Researcher: How does a nanobody grip a site where exposed nonpolar side chains sit among acidic ones? Covering the former risks stripping water from the latter. The target is a DUF211 domain-containing protein from Halobacteria, possibly just one domain of it.

Target: MAPIRRLVLDVLKPHSPSTVEFAREVAASTGVAGVNTTLLETDREVQNLRIIAEGEDIDVDEVERRIGDLGGTVHSIDEVVAGERLVEYRDQPQDWSPS

Starting nanobody: QVQLVESGGGLVQAGGSLRLSCAASGRTSSIKMTAWFRQAPGKEREFVAAVSVDGSINYADSVKGRFTISRDNAKNTVFLQMNSLKPEDTAVYYCAAGRADLRGRRPRFYNYWGQGTQVTVSS

A model of the two together, with the target as the first chain:
Amino acid sequence: MAPIRRLVLDVLKPHSPSTVEFAREVAASTGVAGVNTTLLETDREVQNLRIIAEGEDIDVDEVERRIGDLGGTVHSIDEVVAGERLVEYRDQPQDWSPS
Amino acid sequence: QVQLVESGGGLVQAGGSLRLSCAASGRTSSIKMTAWFRQAPGKEREFVAAVSVDGSINYADSVKGRFTISRDNAKNTVFLQMNSLKPEDTAVYYCAAGRADLRGRRPRFYNYWGQGTQVTVSS
Repeated sequence: MAPIRRLVLDVLKPHSPSTVEFAREVAASTGVAGVNTTLLETDREVQNLRIIAEGEDIDVDEVERRIGDLGGTVHSIDEVVAGERLVEYRDQPQDWSPS
Repeated sequence: QVQLVESGGGLVQAGGSLRLSCAASGRTSSIKMTAWFRQAPGKEREFVAAVSVDGSINYADSVKGRFTISRDNAKNTVFLQMNSLKPEDTAVYYCAAGRADLRGRRPRFYNYWGQGTQVTVSS
């Protein structure tokens, strides 16, 4: 069973609790060694975050549960890295089309 | 995996009324918010009205008092009653649905989109 090593989430949250609180809560999840949280877009009632979590065996269900407990919603899962080696996304031509 | 289909658009005189419908199919239990957006030629898609599963409603200031959004849960259908229509209401109207129960007004906050229905208001 391959461990989950990196998780990139697009999250929608209310303005409270803060981005700091979301970062701390996700970082507290089992298997998470570190978190980067970036505010991408906001309006009067909604903030859109990118949350990057890295670790040796991330408990994805716990990460999602903790986000939900703070009133957040995972809008999409944009990247997942699984396995013993953390494989980085490599440069591709900007005109690349996967279709 | 939700499909949205708009209907009810058309040509109407200024001061007239139209009723738009948005029928949802697929995994509709995942929908927490349904909204109408509109886009006039050469302009960005703008928020019109939204209704959440708990019944909360909000409207853009430009349509408040003239448009009414409502939901028929039994048929998975959301309506937009448009009264006192003006030429500036002319646009393609899009139905959108989101999985977040948040009152976001930006298109990016919505997961699913319909194809749009044209509303044209003649002066």

Modeller: All structures and binding effects here are predictions and may be mistaken. Numbering runs sequentially along each chain, not by an antibody scheme.

The starting nanobody reaches the site with its CDR3 loop. Its L102 and F109 cover the target's L12 and V46, while its R106 and R108 form salt bridges with the target's E41, and R108 also with D10. Each mutant is compared with the running best, initially this design.

Researcher: What do R99S and R103D do together?

Modeller: They are predicted to be harmful. Binder R99 had a hydrogen bond to the backbone of target H75, and R103 lay against target E45. The mutant has no reliable placement. Serine may be too short, or aspartate may repel E45.

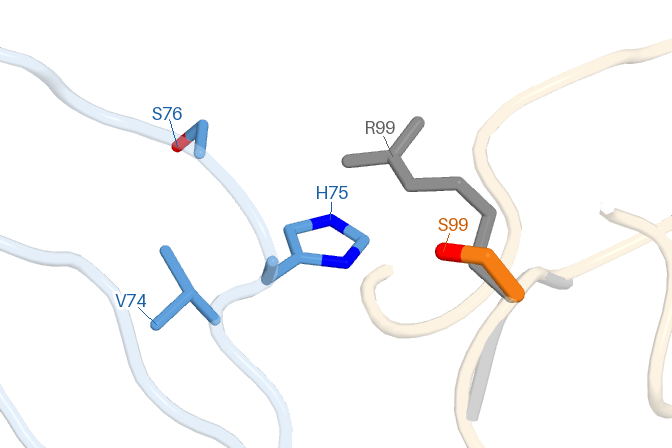
R99S near target V74, H75 and S76, overlaid on the earlier pose, with the old side chain gray, the new one orange and target residues blue. Each close-up shows one of several predicted models, with close polar atoms joined by dashes; the text goes by what most predictions agree on, which may be fewer bonds.

Researcher: And R106W alone?

Modeller: That is predicted to be harmful. R106 paired with target E41, touched D43 and hydrogen-bonded to the backbone of T42. With tryptophan the binding mode becomes uncertain, which suggests this acidic stretch favors a flexible, positive partner.

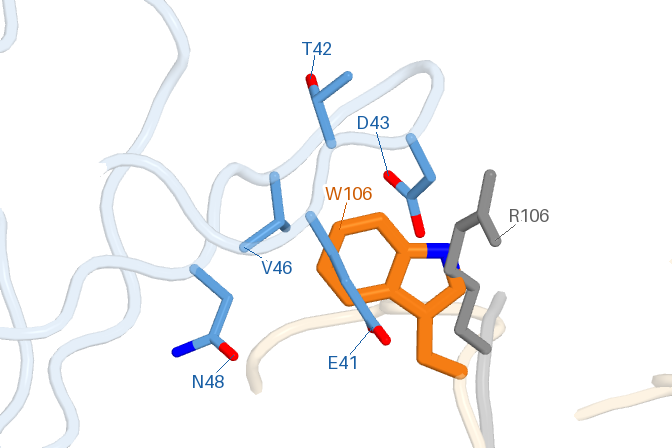
R106W with target E41, T42, D43, V46 and N48.

Researcher: What about L102F with R103P?

Modeller: The prediction is that they are harmful. L102 nestled among target L12, K13, P14 and V46, with R103 against E45, and now no dependable pose emerges. The ring may fit poorly, or proline may distort the loop.

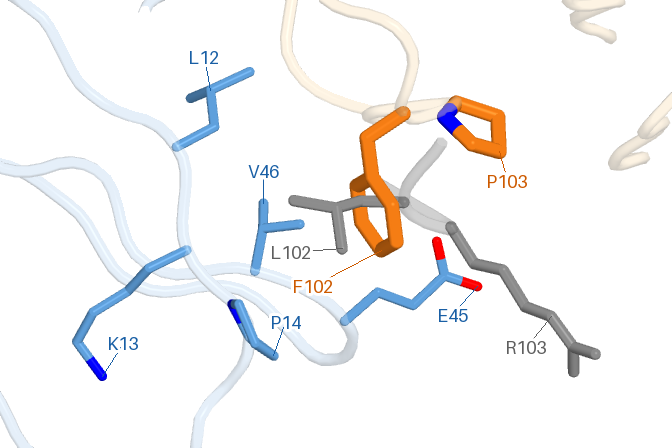
L102F and R103P with target L12, K13, P14, E45 and V46.

Researcher: Suppose we make R105K and F109L.

Modeller: This pair is predicted to be harmful, leaving the pose unresolved. R105 bonded to target D43 through its backbone, which lysine could also do. I therefore suspect the loss of the F109 ring, which covered target L12, V46 and N48, though neither change is isolated.

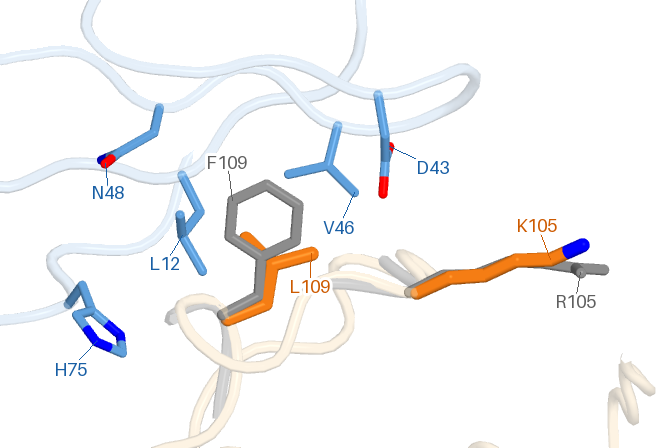
F109L and R105K overlaid on the earlier pose, near target L12, D43, V46 and N48.

Researcher: How do R99I, A100F and F109V fare?

Modeller: Together they are predicted to be harmful, and the nanobody finds no settled position. Isoleucine cannot make a side-chain hydrogen bond to target H75, phenylalanine adds bulk where alanine met target L12 and T73, and valine offers less cover than F109. Any of these could matter.

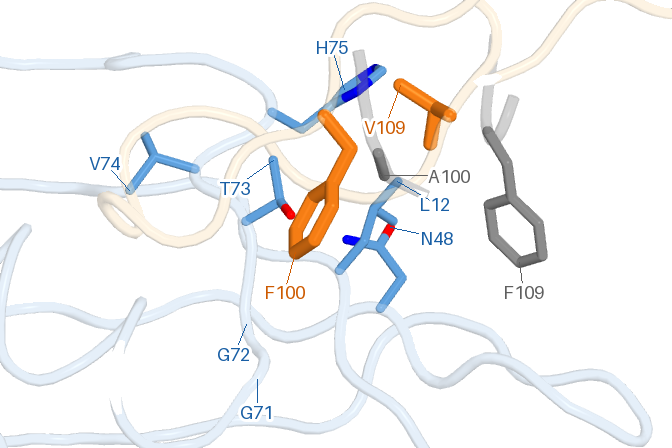
F109V and A100F overlaid on the earlier pose, near target L12, N48, T73 and H75.

Researcher: What happens with R105T?

Modeller: It is predicted to be helpful, and this mutant becomes the running best. Threonine keeps the backbone hydrogen bond to target D43 and adds one from its side chain. A short hydroxyl group seems well placed to satisfy that carboxylate. Binder F109 also gains contact with target E41, and binder N111 bonds to the backbone of target H75.

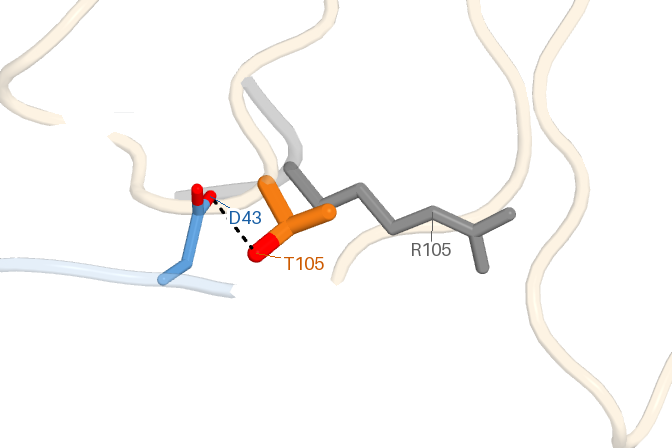
R105T beside target D43.

Researcher: With T105 in place, what about A100G and F109Y?

Modeller: They are predicted to be very harmful. The contacts of A100 with target L12 and T73, and of F109 with target L12, E41, V46 and N48, give way to an uncertain pose. Glycine may loosen the loop, or the tyrosine hydroxyl may lack room or a partner.

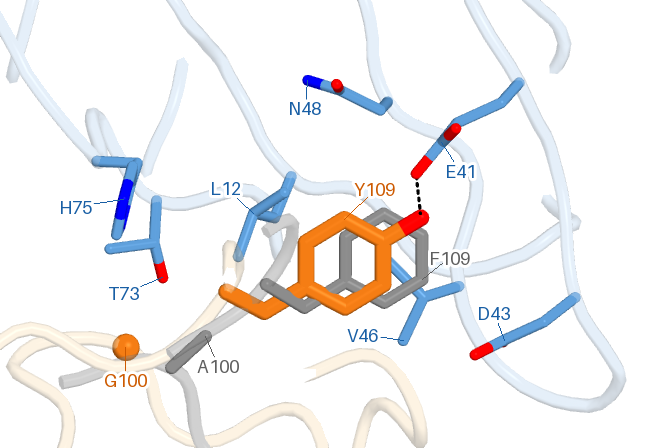
F109Y and A100G with target L12, E41, V46, N48 and T73.

Researcher: And L102Y by itself?

Modeller: This substitution is predicted to be very harmful, with no credible placement left. Leucine's spot among target L12, K13, P14 and V46 apparently suits a compact aliphatic group better than a long ring with a polar tip.

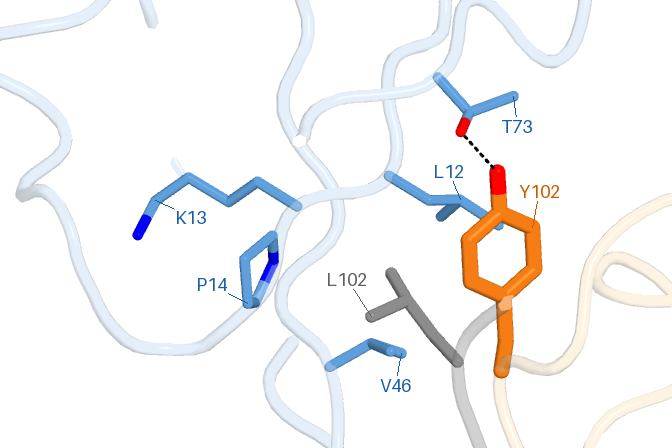
L102Y with target L12, K13, P14 and V46.

Researcher: What comes of G98M with F109W?

Modeller: The pair is predicted to be helpful and is carried forward. Tryptophan keeps phenylalanine's contacts and extends to target D43, while M98 grazes target L12, where glycine had no lasting contact. Binder A100 loses contact with L12, and N111 loses its bond to the target H75 backbone. The broader ring plausibly explains the gain, but methionine may contribute.

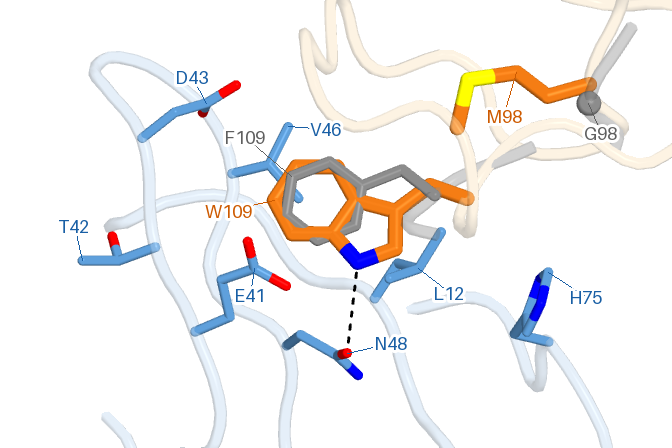
F109W and G98M with target L12, E41, D43, V46 and N48.

Researcher: On that background, what do R99K and A100E do?

Modeller: They are predicted to be harmful. E100 adds contact with target L12 and H75, including a hydrogen bond to H75, but K99 loses arginine's bond to that residue's backbone. Placing a carboxylate against leucine may cost more than the new contacts return.

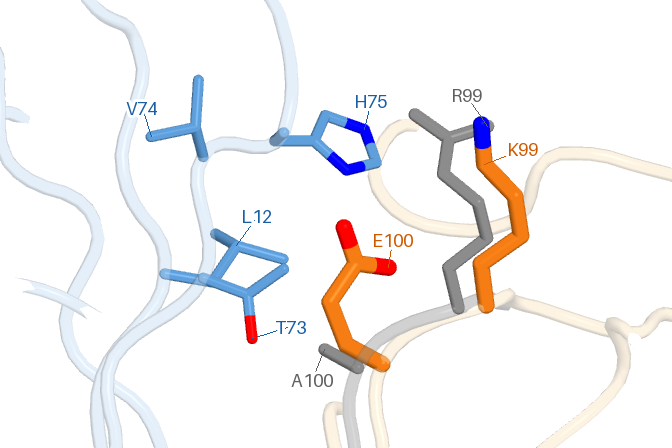
A100E and R99K with target L12, T73, V74 and H75.

Researcher: Consider A100T, G104Y and N111A.

Modeller: The combination is predicted to be very harmful, and its pose is unreliable. A100 touched target T73, G104 skimmed target D43 and V46, and N111 brushed target H75. Such light contacts explain little, though tyrosine may not fit where glycine lets the loop pass close.

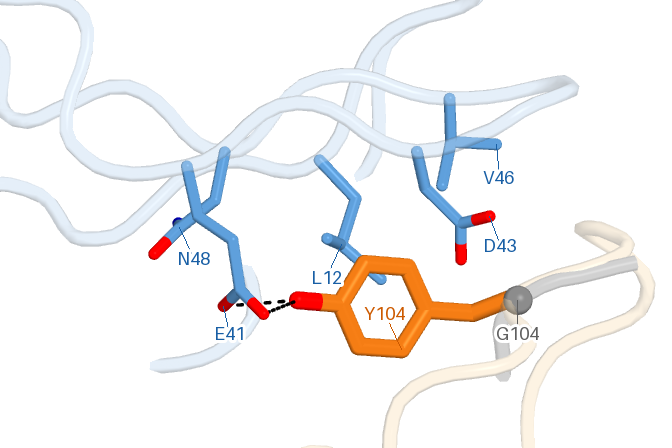
G104Y with target L12, E41, D43, V46 and N48.

Researcher: What about D101N and R103V?

Modeller: These are predicted to be harmless, with no clear gain, so the running best stays. Binder position 101 has no persistent target contact either way. Valine gives up the salt bridge R103 now makes with target E45, but still touches E45 and bonds to it through the backbone. That salt bridge appears dispensable.

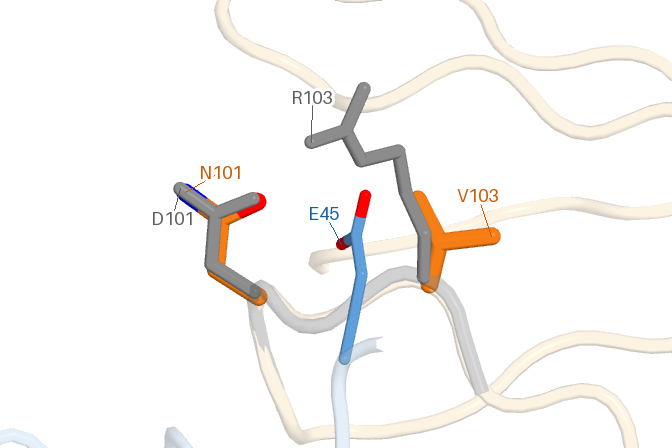
R103V and D101N with target E45.

Researcher: How about R99D, L102I and G104F?

Modeller: This mutant is predicted to be very harmful, with no trustworthy binding mode. Aspartate cannot donate arginine's hydrogen bond to the target H75 backbone, isoleucine reshapes the contact with target L12 and V46, and phenylalanine may crowd target D43. Their effects cannot be separated.

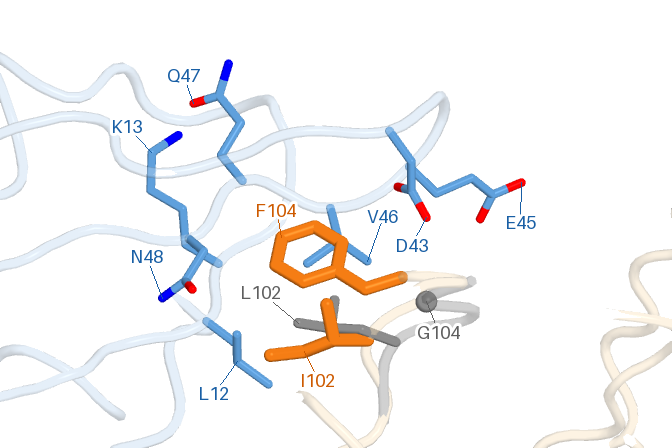
L102I and G104F overlaid on the earlier pose, near target L12, K13, D43 and V46.

Researcher: And R99K paired with R103V?

Modeller: That pairing is predicted to be helpful, giving a new running best. K99 loses the bond to target H75 and only brushes T73. V103 trades the salt bridge for contact with target R44 and E45, and its backbone hydrogen-bonds to E45, including to that residue's backbone. Valine favors extended conformations and may set up this pairing, though lysine could share the credit.

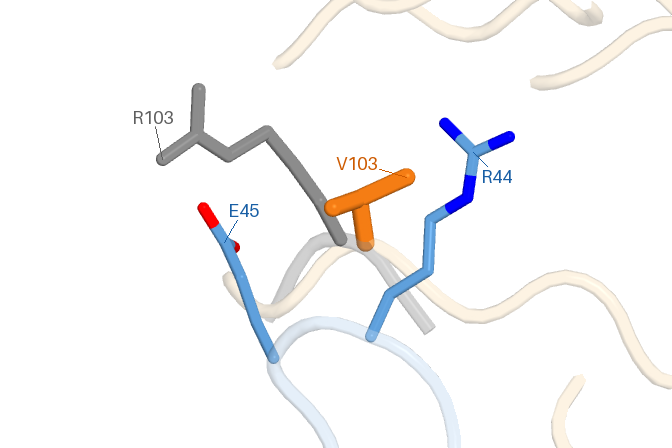
R103V beside target R44 and E45.

Researcher: With K99 and V103 kept, what does D101N do alone?

Modeller: Here it is predicted to be harmful. D101 only grazed target E45, and asparagine has no steady contact. Yet binder V103 loses its contact with target R44 and its backbone pairing with E45, and L102 also leaves E45. New hydrogen bonds from binder R106 and W109 to target T42 and N48 do not compensate. Aspartate may support the loop's shape, and losing it might have masked a benefit of R103V earlier.

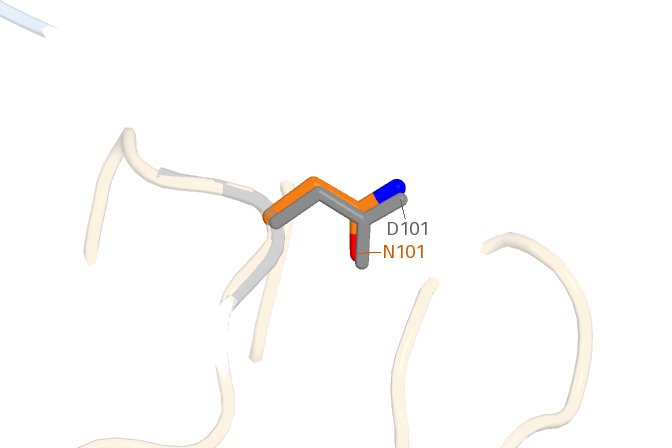
D101N, with no target residue close enough to be drawn.

Researcher: What do A100Y and V103H give?

Modeller: They are predicted to be very harmful. Tyrosine adds contact with target L12 and G72 and hydrogen bonds to the backbones of L12 and G71. Histidine keeps the bonds to target E45 but loses R44, which now bonds to binder N58. Binder L102, however, comes away from L12, so the new ring may displace a more valuable contact.

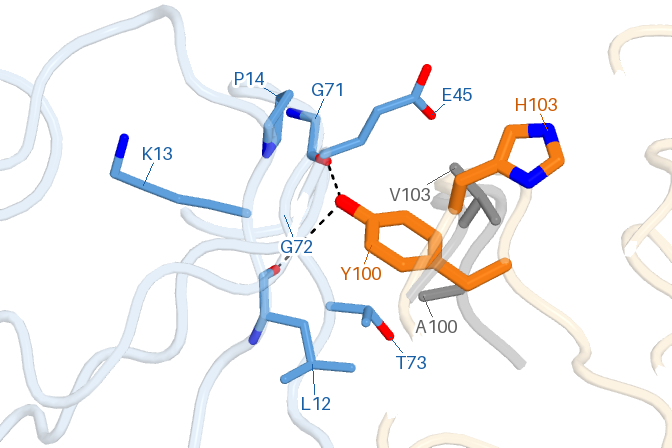
V103H and A100Y with target L12, E45, G71, G72 and T73.

Researcher: Take M33S in CDR1, with V103L and T105R.

Modeller: The three are predicted to be harmful. Binder position 33 stays clear of the target. Leucine loses valine's backbone bonds to target E45, and the restored arginine loses threonine's side-chain bond to target D43 while bringing positive charge near R44. Binder R106 also loses some contact with target E41 and D43, despite bonding to T42. This fits the earlier preference for threonine at 105.

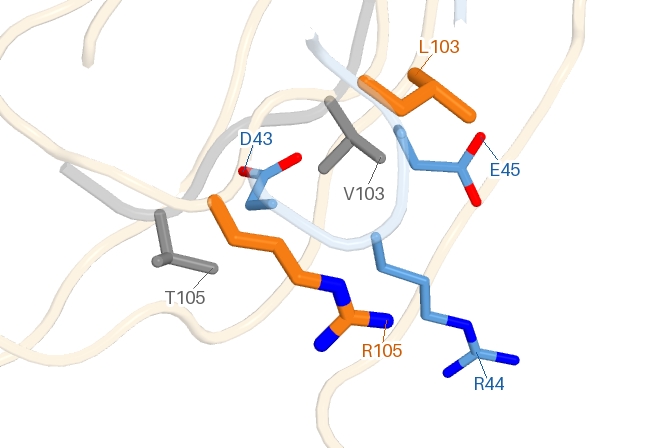
V103L and T105R with target D43, R44 and E45.

Researcher: What about L102R and G104A?

Modeller: Their effect is predicted to be very harmful, and no convincing pose remains. Arginine would put charge into leucine's largely nonpolar contact, near target K13. Even alanine's methyl might be too much where G104 skirts target D43 and V46.

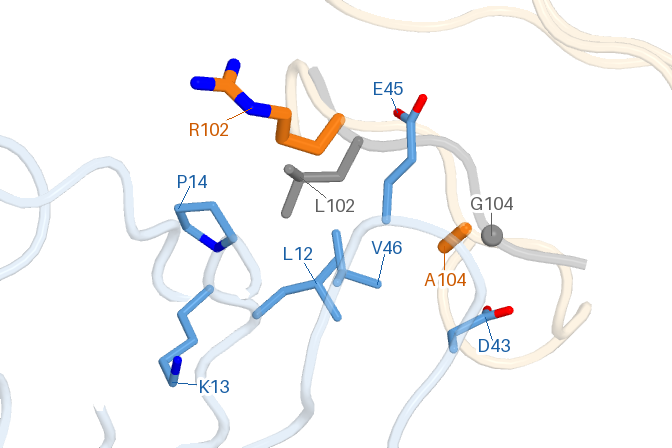
L102R and G104A with target L12, K13, P14, D43 and V46.

Researcher: And M33G with V53W in CDR2 and N111D?

Modeller: They are predicted to be helpful and join the running best. D111 hydrogen-bonds to target H75, which asparagine only brushed, and a carboxylate is a good acceptor for histidine. Binder T105 gains contact with target D43, and R106 and W109 bond to target T42 and N48. Binder V103 loses its R44 contact and backbone pairing with target E45, and L102 loses E45 too. Binder positions 33 and 53 have no steady target contact before or after, so any contribution is probably indirect, and D111 cannot take sole credit.

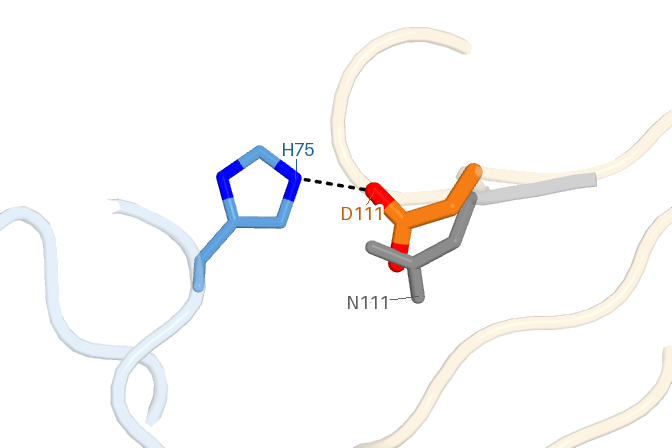
N111D beside target H75.

Researcher: Which design comes out best overall?

Modeller: That last mutant, which carries M33G, V53W, G98M, R99K, R103V, R105T, F109W and N111D. It is predicted to bind far better than the start, with a confidently modelled interface.

Final nanobody: QVQLVESGGGLVQAGGSLRLSCAASGRTSSIKGTAWFRQAPGKEREFVAAVSWDGSINYADSVKGRFTISRDNAKNTVFLQMNSLKPEDTAVYYCAAMKADLVGTRPRWYDYWGQGTQVTVSS

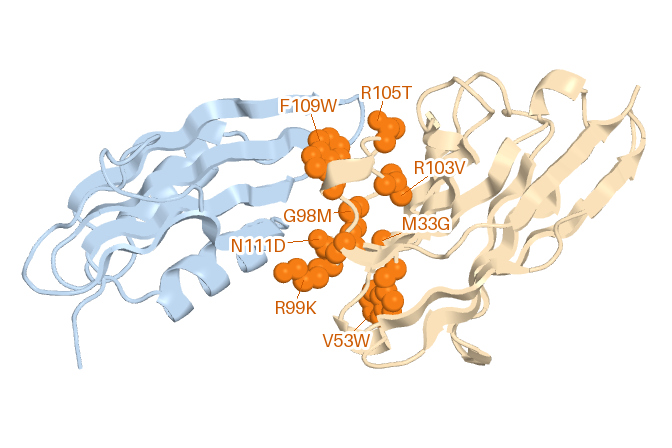
The whole final complex, with the target pale blue, the binder pale orange and side chains that differ from the start as orange spheres.

Researcher: So what does this target want from a binder?

Modeller: The predictions favor nonpolar cover for target L12 and V46, from leucine at binder position 102 and a broad ring, here tryptophan, at 109. Around that core they favor arginines at 106 and 108 facing target E41 and D10, although 108 was never varied. They also favor threonine at 105 for target D43 and, less certainly, valine at 103 against E45 and aspartate at 111 for H75.

They argue for keeping binder A100, D101 and G104, and against tyrosine at 102, tryptophan at 106 or smaller side chains at 109. The evidence at 100, 104 and 109 comes only from combined substitutions. Extra contacts are not enough in these models when they bury a charge or disturb the cover over target L12.